A binder that meets exposed beta strands has two chemical jobs: it must supply backbone hydrogen-bond partners, and it must fit its side chains among whatever projects from those strands. The head-to-tail stopper protein poses this problem with a mixture of greasy, polar and charged residues. Every structure and binding effect described here is computed, not measured.

Target sequence: MFEVIDSTGTARATITVKVKDAPALTATHQTRQFQPVHLVFTFEYRPEMFDGKTVHRWTPVAITARGPRILKPSPNGAPRYGVEELTHNPSSMTSHPEWLRQLAAELVPSGAVRMGWL

Starting minibinder: MKVRLTIEFELGEEPKDGDKLFVLVELLGRYFAFIFEWKNGKFVLIESKEIDKEEAEKYMKIPPVFPPGVLDFEFEVKN

This is the structural model for those sequences.
């Protein structure tokens, strides 16, 4: 339970997740595709007033995915990757595919981070 | 799964040397506690452990705070 405080402070938390076999993504502001390997989720903590009380919430505000560029497969069908690492990081949360938004929701259950003096 | 948390606050009074801050992280139904000490203008991690819900509830009774500064640390969530 939180007491109402007069605070304008915010906090951010970043969670990095390594993934396998995720769907290919198109790099932001480009047409090239890449294999996501690392995902970075950013959450903001903001005190909000609700019904005269301060409610503390963590909200996902950014997702960045990174991985090697996808090239044409080898003649035998084997996947090929370039040396360039590409990024998918649109500024709007609604611009992310559903599987990324769902994973962000799983990583930010209510009450994810709390701090206090000992 | 490897989790890196970078937490930065905009407001709050600067800690005094020796002040101890706990950080409780709930993730995927598990709880992790981290204890930092303010030394020479920064928080230094002095303890980290996974705890159960009963112990986490003890930390949840402490009023929340938002000190100025940056906390940047990593931990692993094992399956």
């Amino acid at each position: 339970m939180f007491e109402v405080i007069d605070s304008t402070g915010t906090a951010r938390a970043t969670i990095t997740v390594k993934v396998k076999d995720a769907p290919a993504l198109t790099a932001t502001h480009q047409t090239r595709q890449f294999q996501p390997v690392h995902l970075v989720f950013t959450f903001e903590y903001r005190p909000e007033m609700f019904d005269g009380k301060t409610v503390h919430r963590w909200t996902p505000v950014a997702i960045t995915a990174r991985g090697p560029r996808i090239l044409k497969p080898s003649p035998n069908g084997a996947p090929r990757y370039g040396v360039e690492e590409l990024t998918h990081n649109p500024s709007s949360m609604t611009s992310h595919p559903e599987w990324l938004r769902q994973l962000a929701a799983e990583l930010v259950p209510s009450g994810a981070v709390r701090m206090g003096w000992l | 799964m490897k989790v890196r948390l970078t937490i930065e606050f905009e407001l709050g009074e600067e800690p005094k040397d020796g002040d101890k801050l706990f950080v409780l992280v709930e993730l995927l139904g598990r709880y992790f506690a981290f204890i930092f000490e303010w030394k020479n203008g920064k928080f230094v991690l002095i303890e980290s452990k996974e705890i159960d819900k009963e112990e986490a509830e003890k930390y949840m009774k402490i009023p929340p705070v938002f000190p100025p500064g940056v906390l940047d640390f990593e931990f692993e969530v094992k399956n």

The 79-residue binder lays its first strand along target residues Thr10 to Val17. Its second strand pairs with the target's tail, Ala112 to Leu118, which the binder loop around Val65 also touches. Each variant mutates the best binder so far, the current lead, and is compared with it.

The first variant combines Phe9Leu, Phe22Leu and Val65Ala, and the predicted effect on binding is neutral. All three side chains shrink but stay nonpolar. Position 9 lets go of target Ala11, while positions 22 and 65 stop packing against target Met115 but keep their backbone hydrogen bonds, which may explain the tolerance. The starting design remains the current lead.

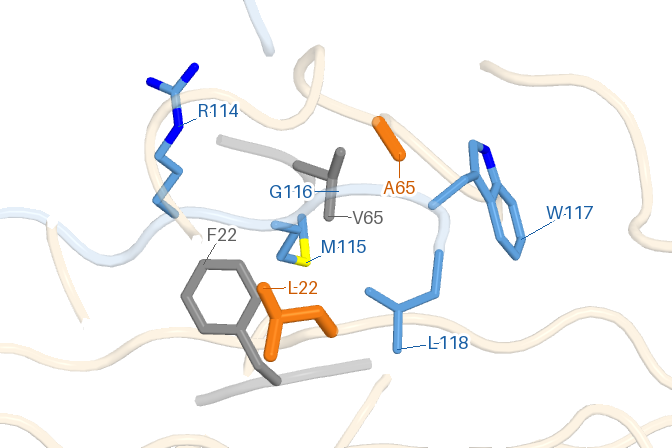
Phe22Leu and Val65Ala beside target Arg114 to Leu118, with old side chains gray, new ones orange and target residues blue. Throughout, dashed lines are the polar contacts of just the one model drawn; the text counts only contacts that most of the models share.

Think of Thr6Lys, Glu26Tyr, Leu28Arg and Asp52Ser as a predicted upgrade to binding. Binder Lys6 gains a backbone hydrogen bond with target Arg12, and Arg28 settles against target Leu107. Position 26 loses its backbone bond to target Ala112, and position 52 has no lasting contact either way. The gains may outweigh that loss, though no single mutation can take credit. All four carry forward.

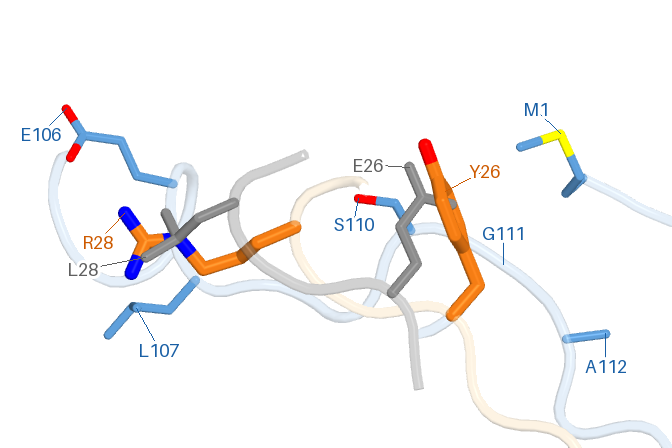
Glu26Tyr and Leu28Arg near target Glu106, Leu107 and Ala112.

With Leu24Phe, Ile35Asn and Phe43Met, computed binding weakens relative to the current lead. In the lead, binder Leu24 pairs its backbone with target Arg114, while Ile35 and Phe43, on the third and fourth strands, cover target Leu118 and Trp117. The variant cannot be placed reliably, so its contacts are unknown, but polar asparagine seems a poor partner for leucine.

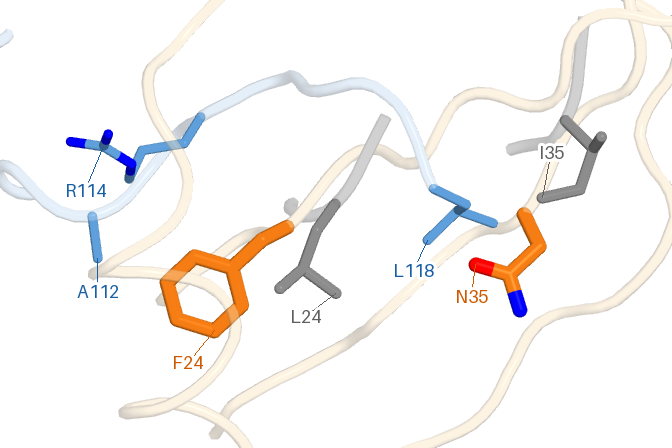
Leu24Phe and Ile35Asn with target Ala112, Arg114 and Leu118.

The predicted outcome of Glu8Ile, Tyr26Phe and Tyr59Phe is a loss of target engagement. In the lead, Glu8 bonds to the backbone of target Thr10, Tyr26 grazes target Pro109 and Ser110, and Tyr59, in the binder's helix, rests on target Leu118. Removing a charge and two hydroxyls leaves the complex uncertain, and these contacts do not reveal why.

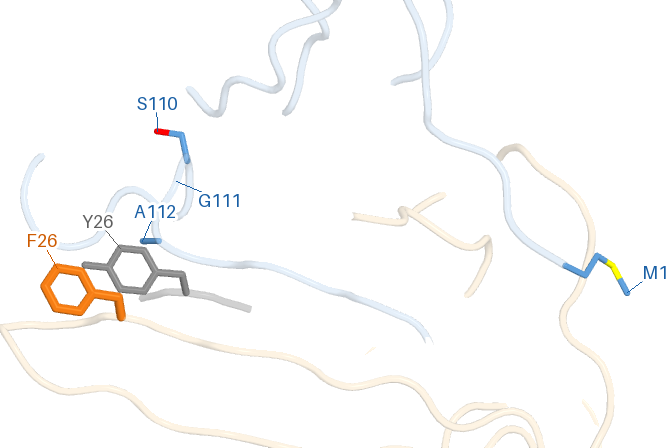
Tyr26Phe near target Met1, Ser110, Gly111 and Ala112.

Once Leu5Gln, Phe22Glu and Leu27Phe are in the sequence, affinity is expected to be far lower. The lead's two leucines make nonpolar contacts with target Ala13, Val113, Ile15 and Pro109, and its Phe22 lies across the target's tail. No dependable arrangement emerges for the variant. Burying an amide and a carboxylate in such greasy surroundings could be costly.

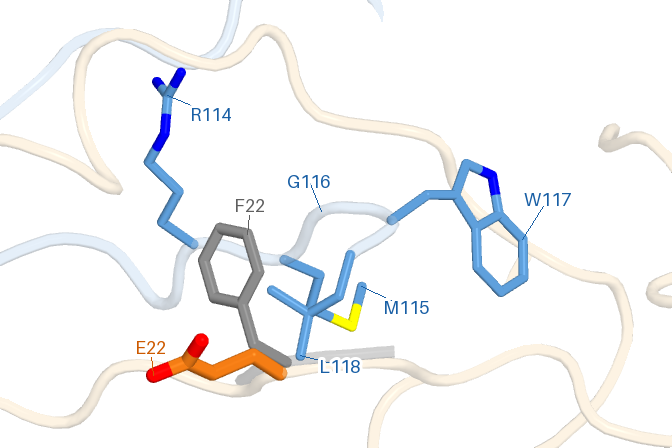
Phe22Glu laid onto the earlier design's pose, beside target Arg114 to Leu118.

Phe9Trp, Val23Glu and Lys61Ala probably make a much worse binder, according to the prediction. Binder Phe9 and Val23 both lean on target Met115, whereas Lys61 only brushes target Arg114. The new geometry is unresolved, but a charge beside methionine's nonpolar side chain is a reasonable suspect.

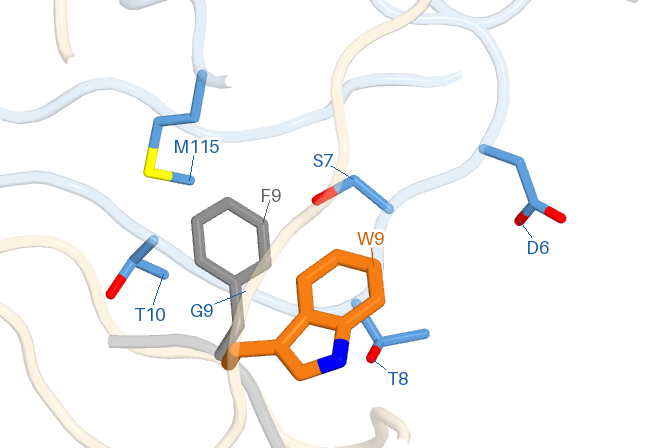
Phe9Trp laid onto the earlier design's pose, near target Ser7, Gly9 and Met115.

The modelled effect of Asp19Tyr, Val23Trp and Tyr59Ile is unfavorable for binding. The original residues touch target Trp117, Met115 and Leu118, respectively, so all three mutations disturb the tail's surroundings. Tryptophan may be too large for the space valine fills, although there is no trustworthy structure to confirm it.

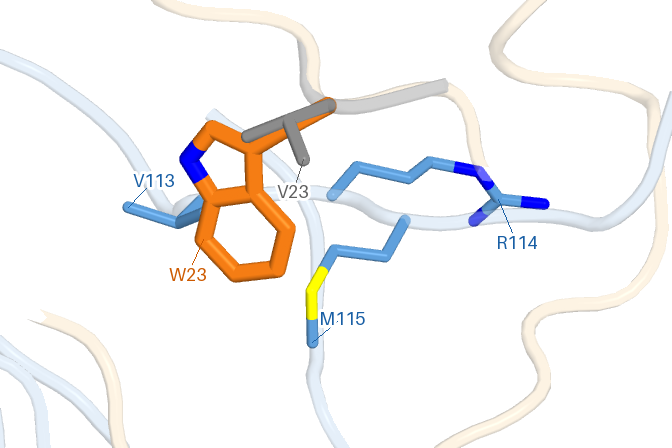
Val23Trp laid onto the earlier design's pose, beside target Val113, Arg114 and Met115.

Think of Lys6Asp, Leu11His and Val23Glu as a steep downgrade to predicted binding. In the lead, binder Lys6 pairs with target Arg12, Leu11 skims target Thr8, and Val23 meets target Met115. The variant finds no convincing placement. Glutamate at 23 again accompanies a large loss, though aspartate, a poor strand former, may contribute.

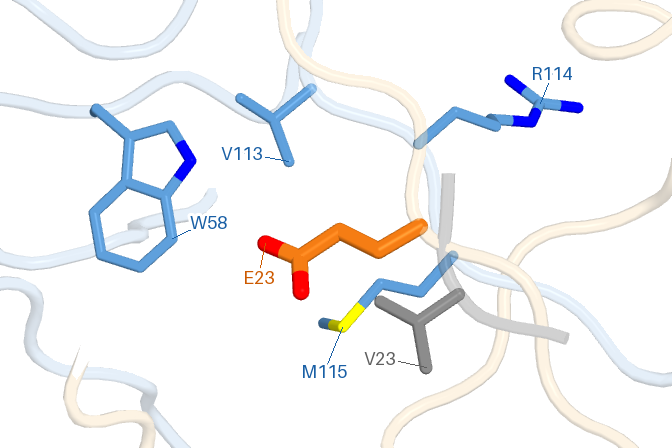
Val23Glu with target Trp58, Val113, Arg114 and Met115.

With Leu5Val, Ile7Thr, Asp19Ser and Ile35Leu, modelled binding is weaker than the current lead's. Binder Leu5 and Ile7 reach from the first strand to target Val113 and Met115, while Asp19 and Ile35 sit against target Trp117 and Leu118. The variant's position is too uncertain to read contacts from. Shortening both first-strand side chains, and making one polar, may leave the target's tail less well covered.

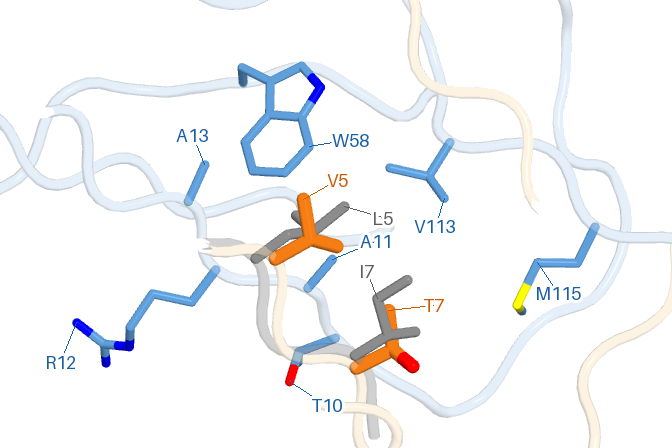
Ile7Thr and Leu5Val laid onto the earlier design's pose, near target Ala13, Val113 and Met115.

For Lys2His, Phe9Gln and Phe22Val, the computed outcome is improved engagement. Position 2 moves its backbone bond from target Thr16 to Lys18, and binder Lys6 and Glu8 now pair with target Thr14 and Arg12: the strand has slid by two residues. Binder Gln9 makes only light contact, while Val22 keeps the backbone bond to target Gly116 and still touches target Leu118. The new alignment may suit the strands better. All three mutations carry forward.

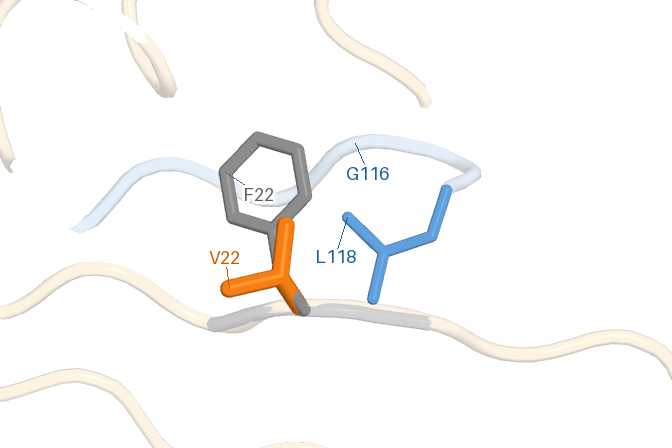
Phe22Val beside target Gly116 and Leu118, with the old binder laid onto the new pose.

Once Val3Ser, Tyr26Phe and Phe66Tyr are in place, predicted affinity is far lower. In the current lead, Val3 lightly touches target Ile15 and Thr16, Tyr26 pairs its backbone with target Ala112, and Phe66 nestles among target Tyr45, Trp58 and Met115. The variant yields no reliable complex. Serine may weaken the first strand, or the hydroxyl lost at 26 or added at 66 may matter; the contacts cannot separate these possibilities.

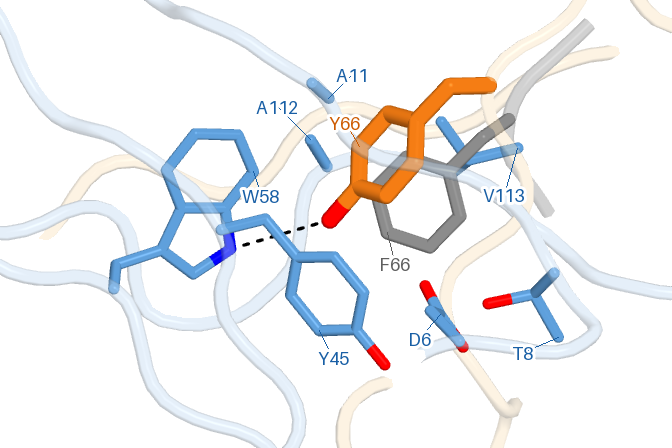
Phe66Tyr near target Asp6, Tyr45 and Trp58.

Val22Gln, Phe66Gln and Pro67Met probably give a worse binder, by the computed result. Binder Gln22 keeps the backbone bond to target Gly116 but no longer packs against it, and neither does neighboring Leu21. In the loop, Gln66 leaves the target's aromatic residues and merely grazes target Asp6, while Met67 loosens the contact proline makes with target Trp117. Losing proline's rigid ring may let the loop drift from the tail.

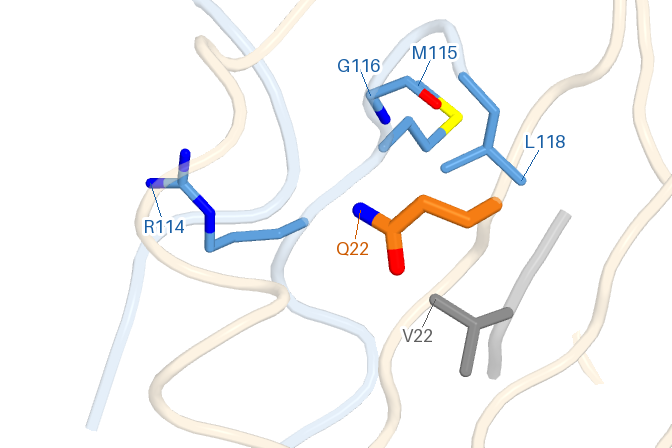
Val22Gln beside target Arg114, Met115, Gly116 and Leu118.

The predicted effect of His2Lys, Lys6Glu and Gln9Leu is strongly unfavorable for binding. All three lie on the binder's first strand, where His2 and Lys6 pair with the backbone of target Lys18 and Thr14, and Gln9 skims target Thr10 and Ala11. Where the variant sits is unclear. The mutations may unsettle the strand's new alignment, but backbone bonds alone do not explain why these side chains matter.

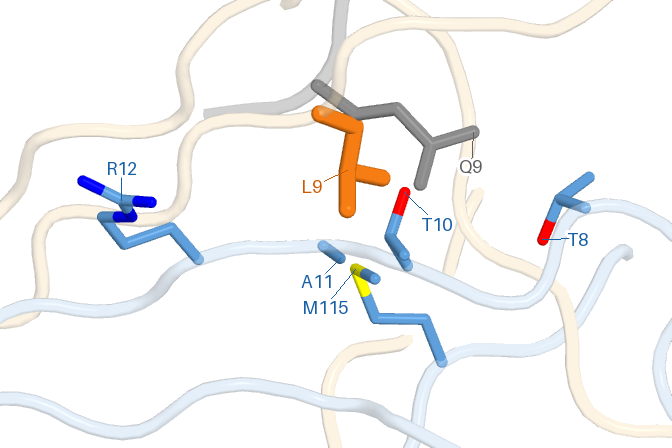
Gln9Leu laid onto the earlier design's pose, near target Thr10, Ala11 and Met115.

Think of Glu8His, Leu21Met, Phe43Trp and Ile62Val as a major downgrade to computed binding. Position 8 loses its backbone bond to target Arg12. Binder Leu21 spans target Met115, Gly116 and Trp117, whereas methionine reaches only the first of them. Binder Trp43 and Val62 both touch target Trp117, but binder Pro67 no longer does. A bulkier ring and a more flexible chain may spoil the close fit around that tryptophan.

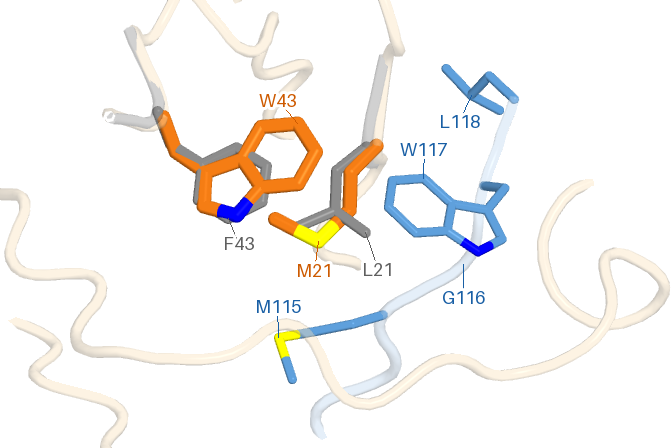
Leu21Met and Phe43Trp beside target Met115 to Leu118, with the old binder laid onto the new pose.

With Gln9Asn, Arg28Leu and Phe66Lys, predicted binding falls below the current lead's. Positions 9 and 28 make only glancing contacts before and after. The clearest change is at 66, where lysine gives up target Tyr45, Trp58 and Met115 and lies against target Ser7. Leaving that patch without gaining a hydrogen bond in return may account for some of the loss.

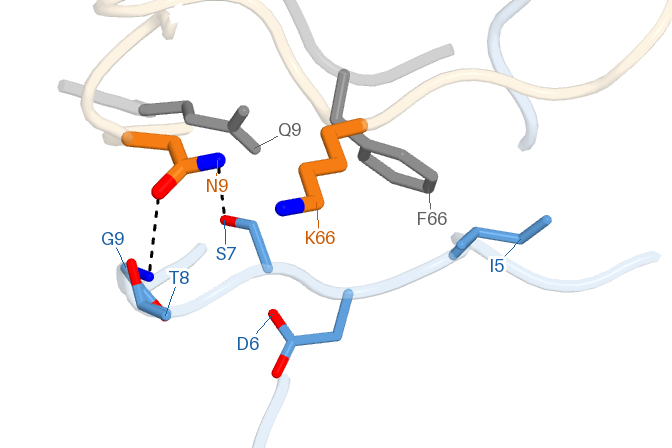
Phe66Lys and Gln9Asn near target Ile5 to Gly9, with the old binder laid onto the new pose.

For Leu5Met, Phe66Gln and Leu71Thr, the modelled outcome is a large improvement in engagement. Binder Met5 keeps leucine's contact with target Ile15, and position 71 still only brushes target Met115. Gln66 now both rests on target Tyr45 and hydrogen-bonds to it, a good match between an amide and a polar aromatic residue. The first strand also draws closer: Ile7 meets target Val113, Glu10 pairs its backbone with target Thr10, and Leu11 touches target Gly9. The same glutamine appears in an earlier, weaker variant that lacks Pro67, so its value probably depends on its company. All three mutations carry forward.

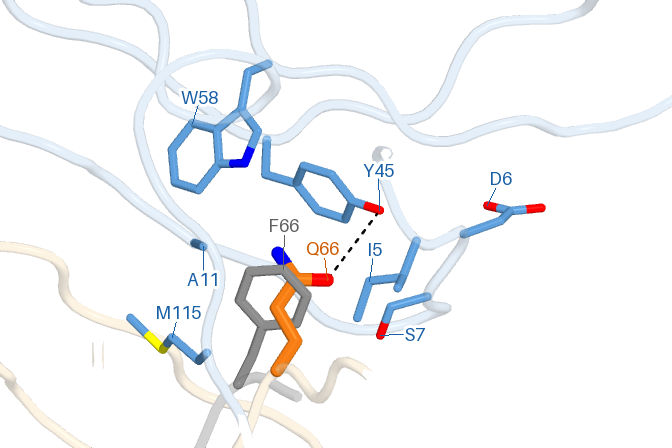
Phe66Gln with target Tyr45, Trp58 and Met115.

Once Asp19Tyr, Val22Gln, Gln66Ser and Asn79Glu are in the sequence, expected affinity is about the same. Binder Tyr19 still touches target Trp117, and Gln22 retains the backbone bond to target Gly116. Ser66 loses the hydrogen bond to target Tyr45. At the binder's end, Glu79 makes broader contact with target Val19, Lys20 and Asp21, although it brings its negative charge near that aspartate. Gains and losses may cancel, and the current lead stays.

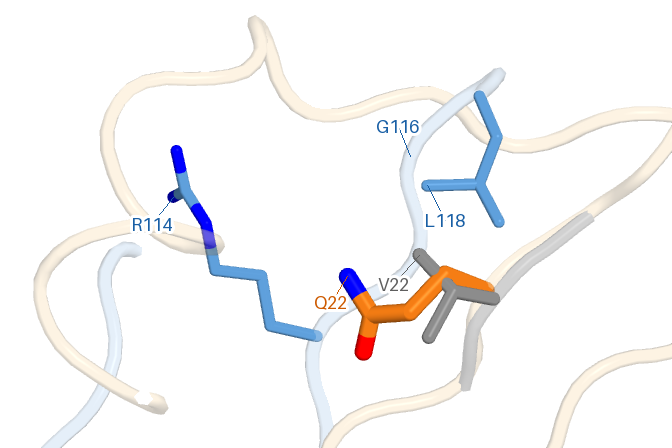
Val22Gln beside target Arg114, Gly116 and Leu118.

Leu11Asn, Tyr26Phe, Arg28Lys and Ser48Ala probably make a much worse binder in the prediction. Position 11 loosens its hold on target Gly9. Yet Phe26 keeps the backbone bond to target Ala112, Lys28 preserves arginine's salt bridge with target Glu106, and position 48 has no lasting contact in either design. These small changes do not explain so large a drop. Every variant containing Tyr26Phe has fared worse, which hints at a role for the hydroxyl, but none tests it alone.

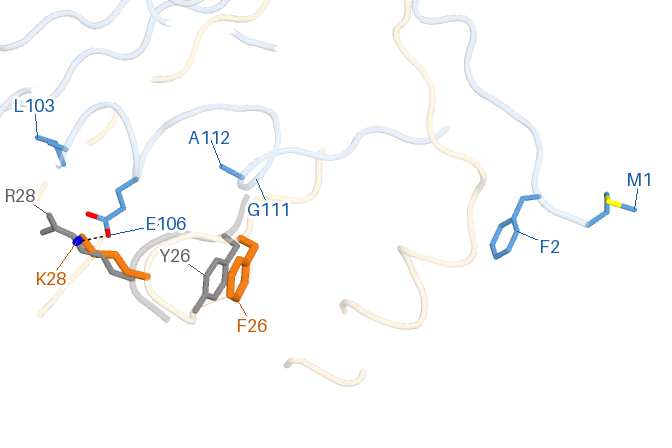
Tyr26Phe and Arg28Lys near target Met1, Leu103, Glu106 and Ala112.

The computed effect of His2Thr, Phe43Val and Val65Thr is strongly unfavorable for binding. Binder Thr2 still pairs with target Lys18, and Thr65 keeps valine's contacts while adding a hydrogen bond to target Trp117. Val43, however, no longer reaches that tryptophan. Elsewhere a few contacts appear, but binder Leu21 releases target Met115 and Leu11 releases target Gly9. An extra hydrogen bond seems unable to make up for the missing aromatic ring and the altered packing.

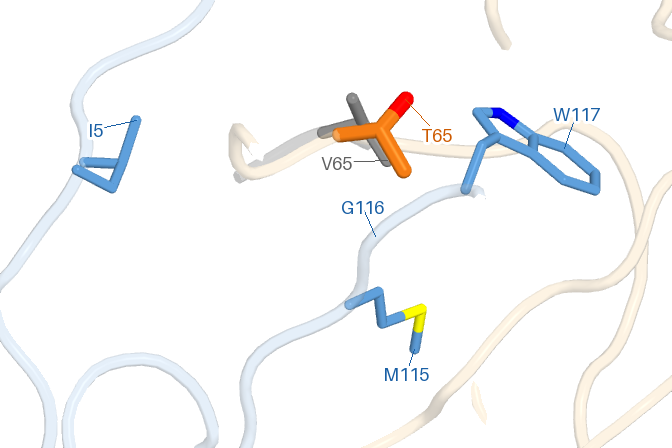
Val65Thr beside target Ile5, Met115, Gly116 and Trp117.

The best design overall is the variant that introduces Leu5Met, Phe66Gln and Leu71Thr. It also inherits Lys2His, Thr6Lys, Phe9Gln, Phe22Val, Glu26Tyr, Leu28Arg and Asp52Ser. Its predicted binding is far better than the starting design's, and its interface is modelled with confidence.

Final minibinder: MHVRMKIEQELGEEPKDGDKLVVLVYLRGRYFAFIFEWKNGKFVLIESKEISKEEAEKYMKIPPVQPPGVTDFEFEVKN

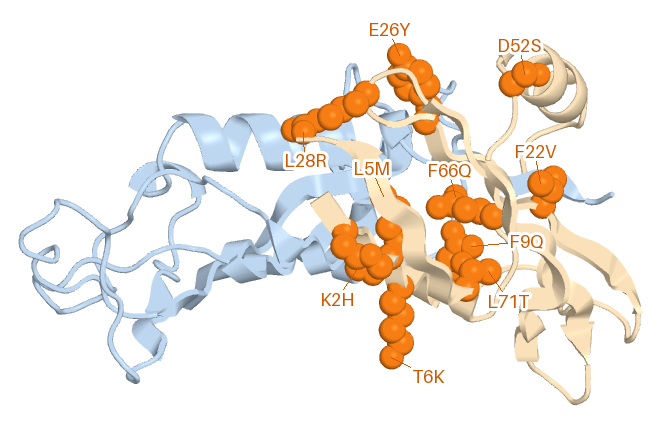
The whole final complex, with the target pale blue, the binder pale orange and side chains that differ from the start as orange spheres.

The predictions favor a binder that pairs its backbone with two target strands at once. Binder positions 2, 4, 6, 8 and 10 run along target Lys18 to Thr10, while positions 20, 22, 24 and 26 run along target Leu118 to Ala112. Between these hydrogen bonds, the favored side chains are mostly nonpolar and of moderate size: Met5 against target Ile15, and Ile7, Leu21 and Val23 around target Met115. Binder Phe43, Val65 and Pro67 help enclose target Trp117, and Ile35 and Tyr59 cover target Leu118. Polar groups fit where they have partners, as with Gln66 at target Tyr45 and Arg28 at target Glu106. Position 22 does not need an aromatic ring, since leucine and valine are both tolerated.

Because the mutations come in groups, the cautions are inferences. The predictions favor keeping tyrosine at 26, phenylalanine at 43 and proline at 67. They disfavor charge or great bulk at 23, acidic residues at 6 and 22, and shorter or more polar replacements at 5 and 7, where the binder covers nonpolar parts of the target.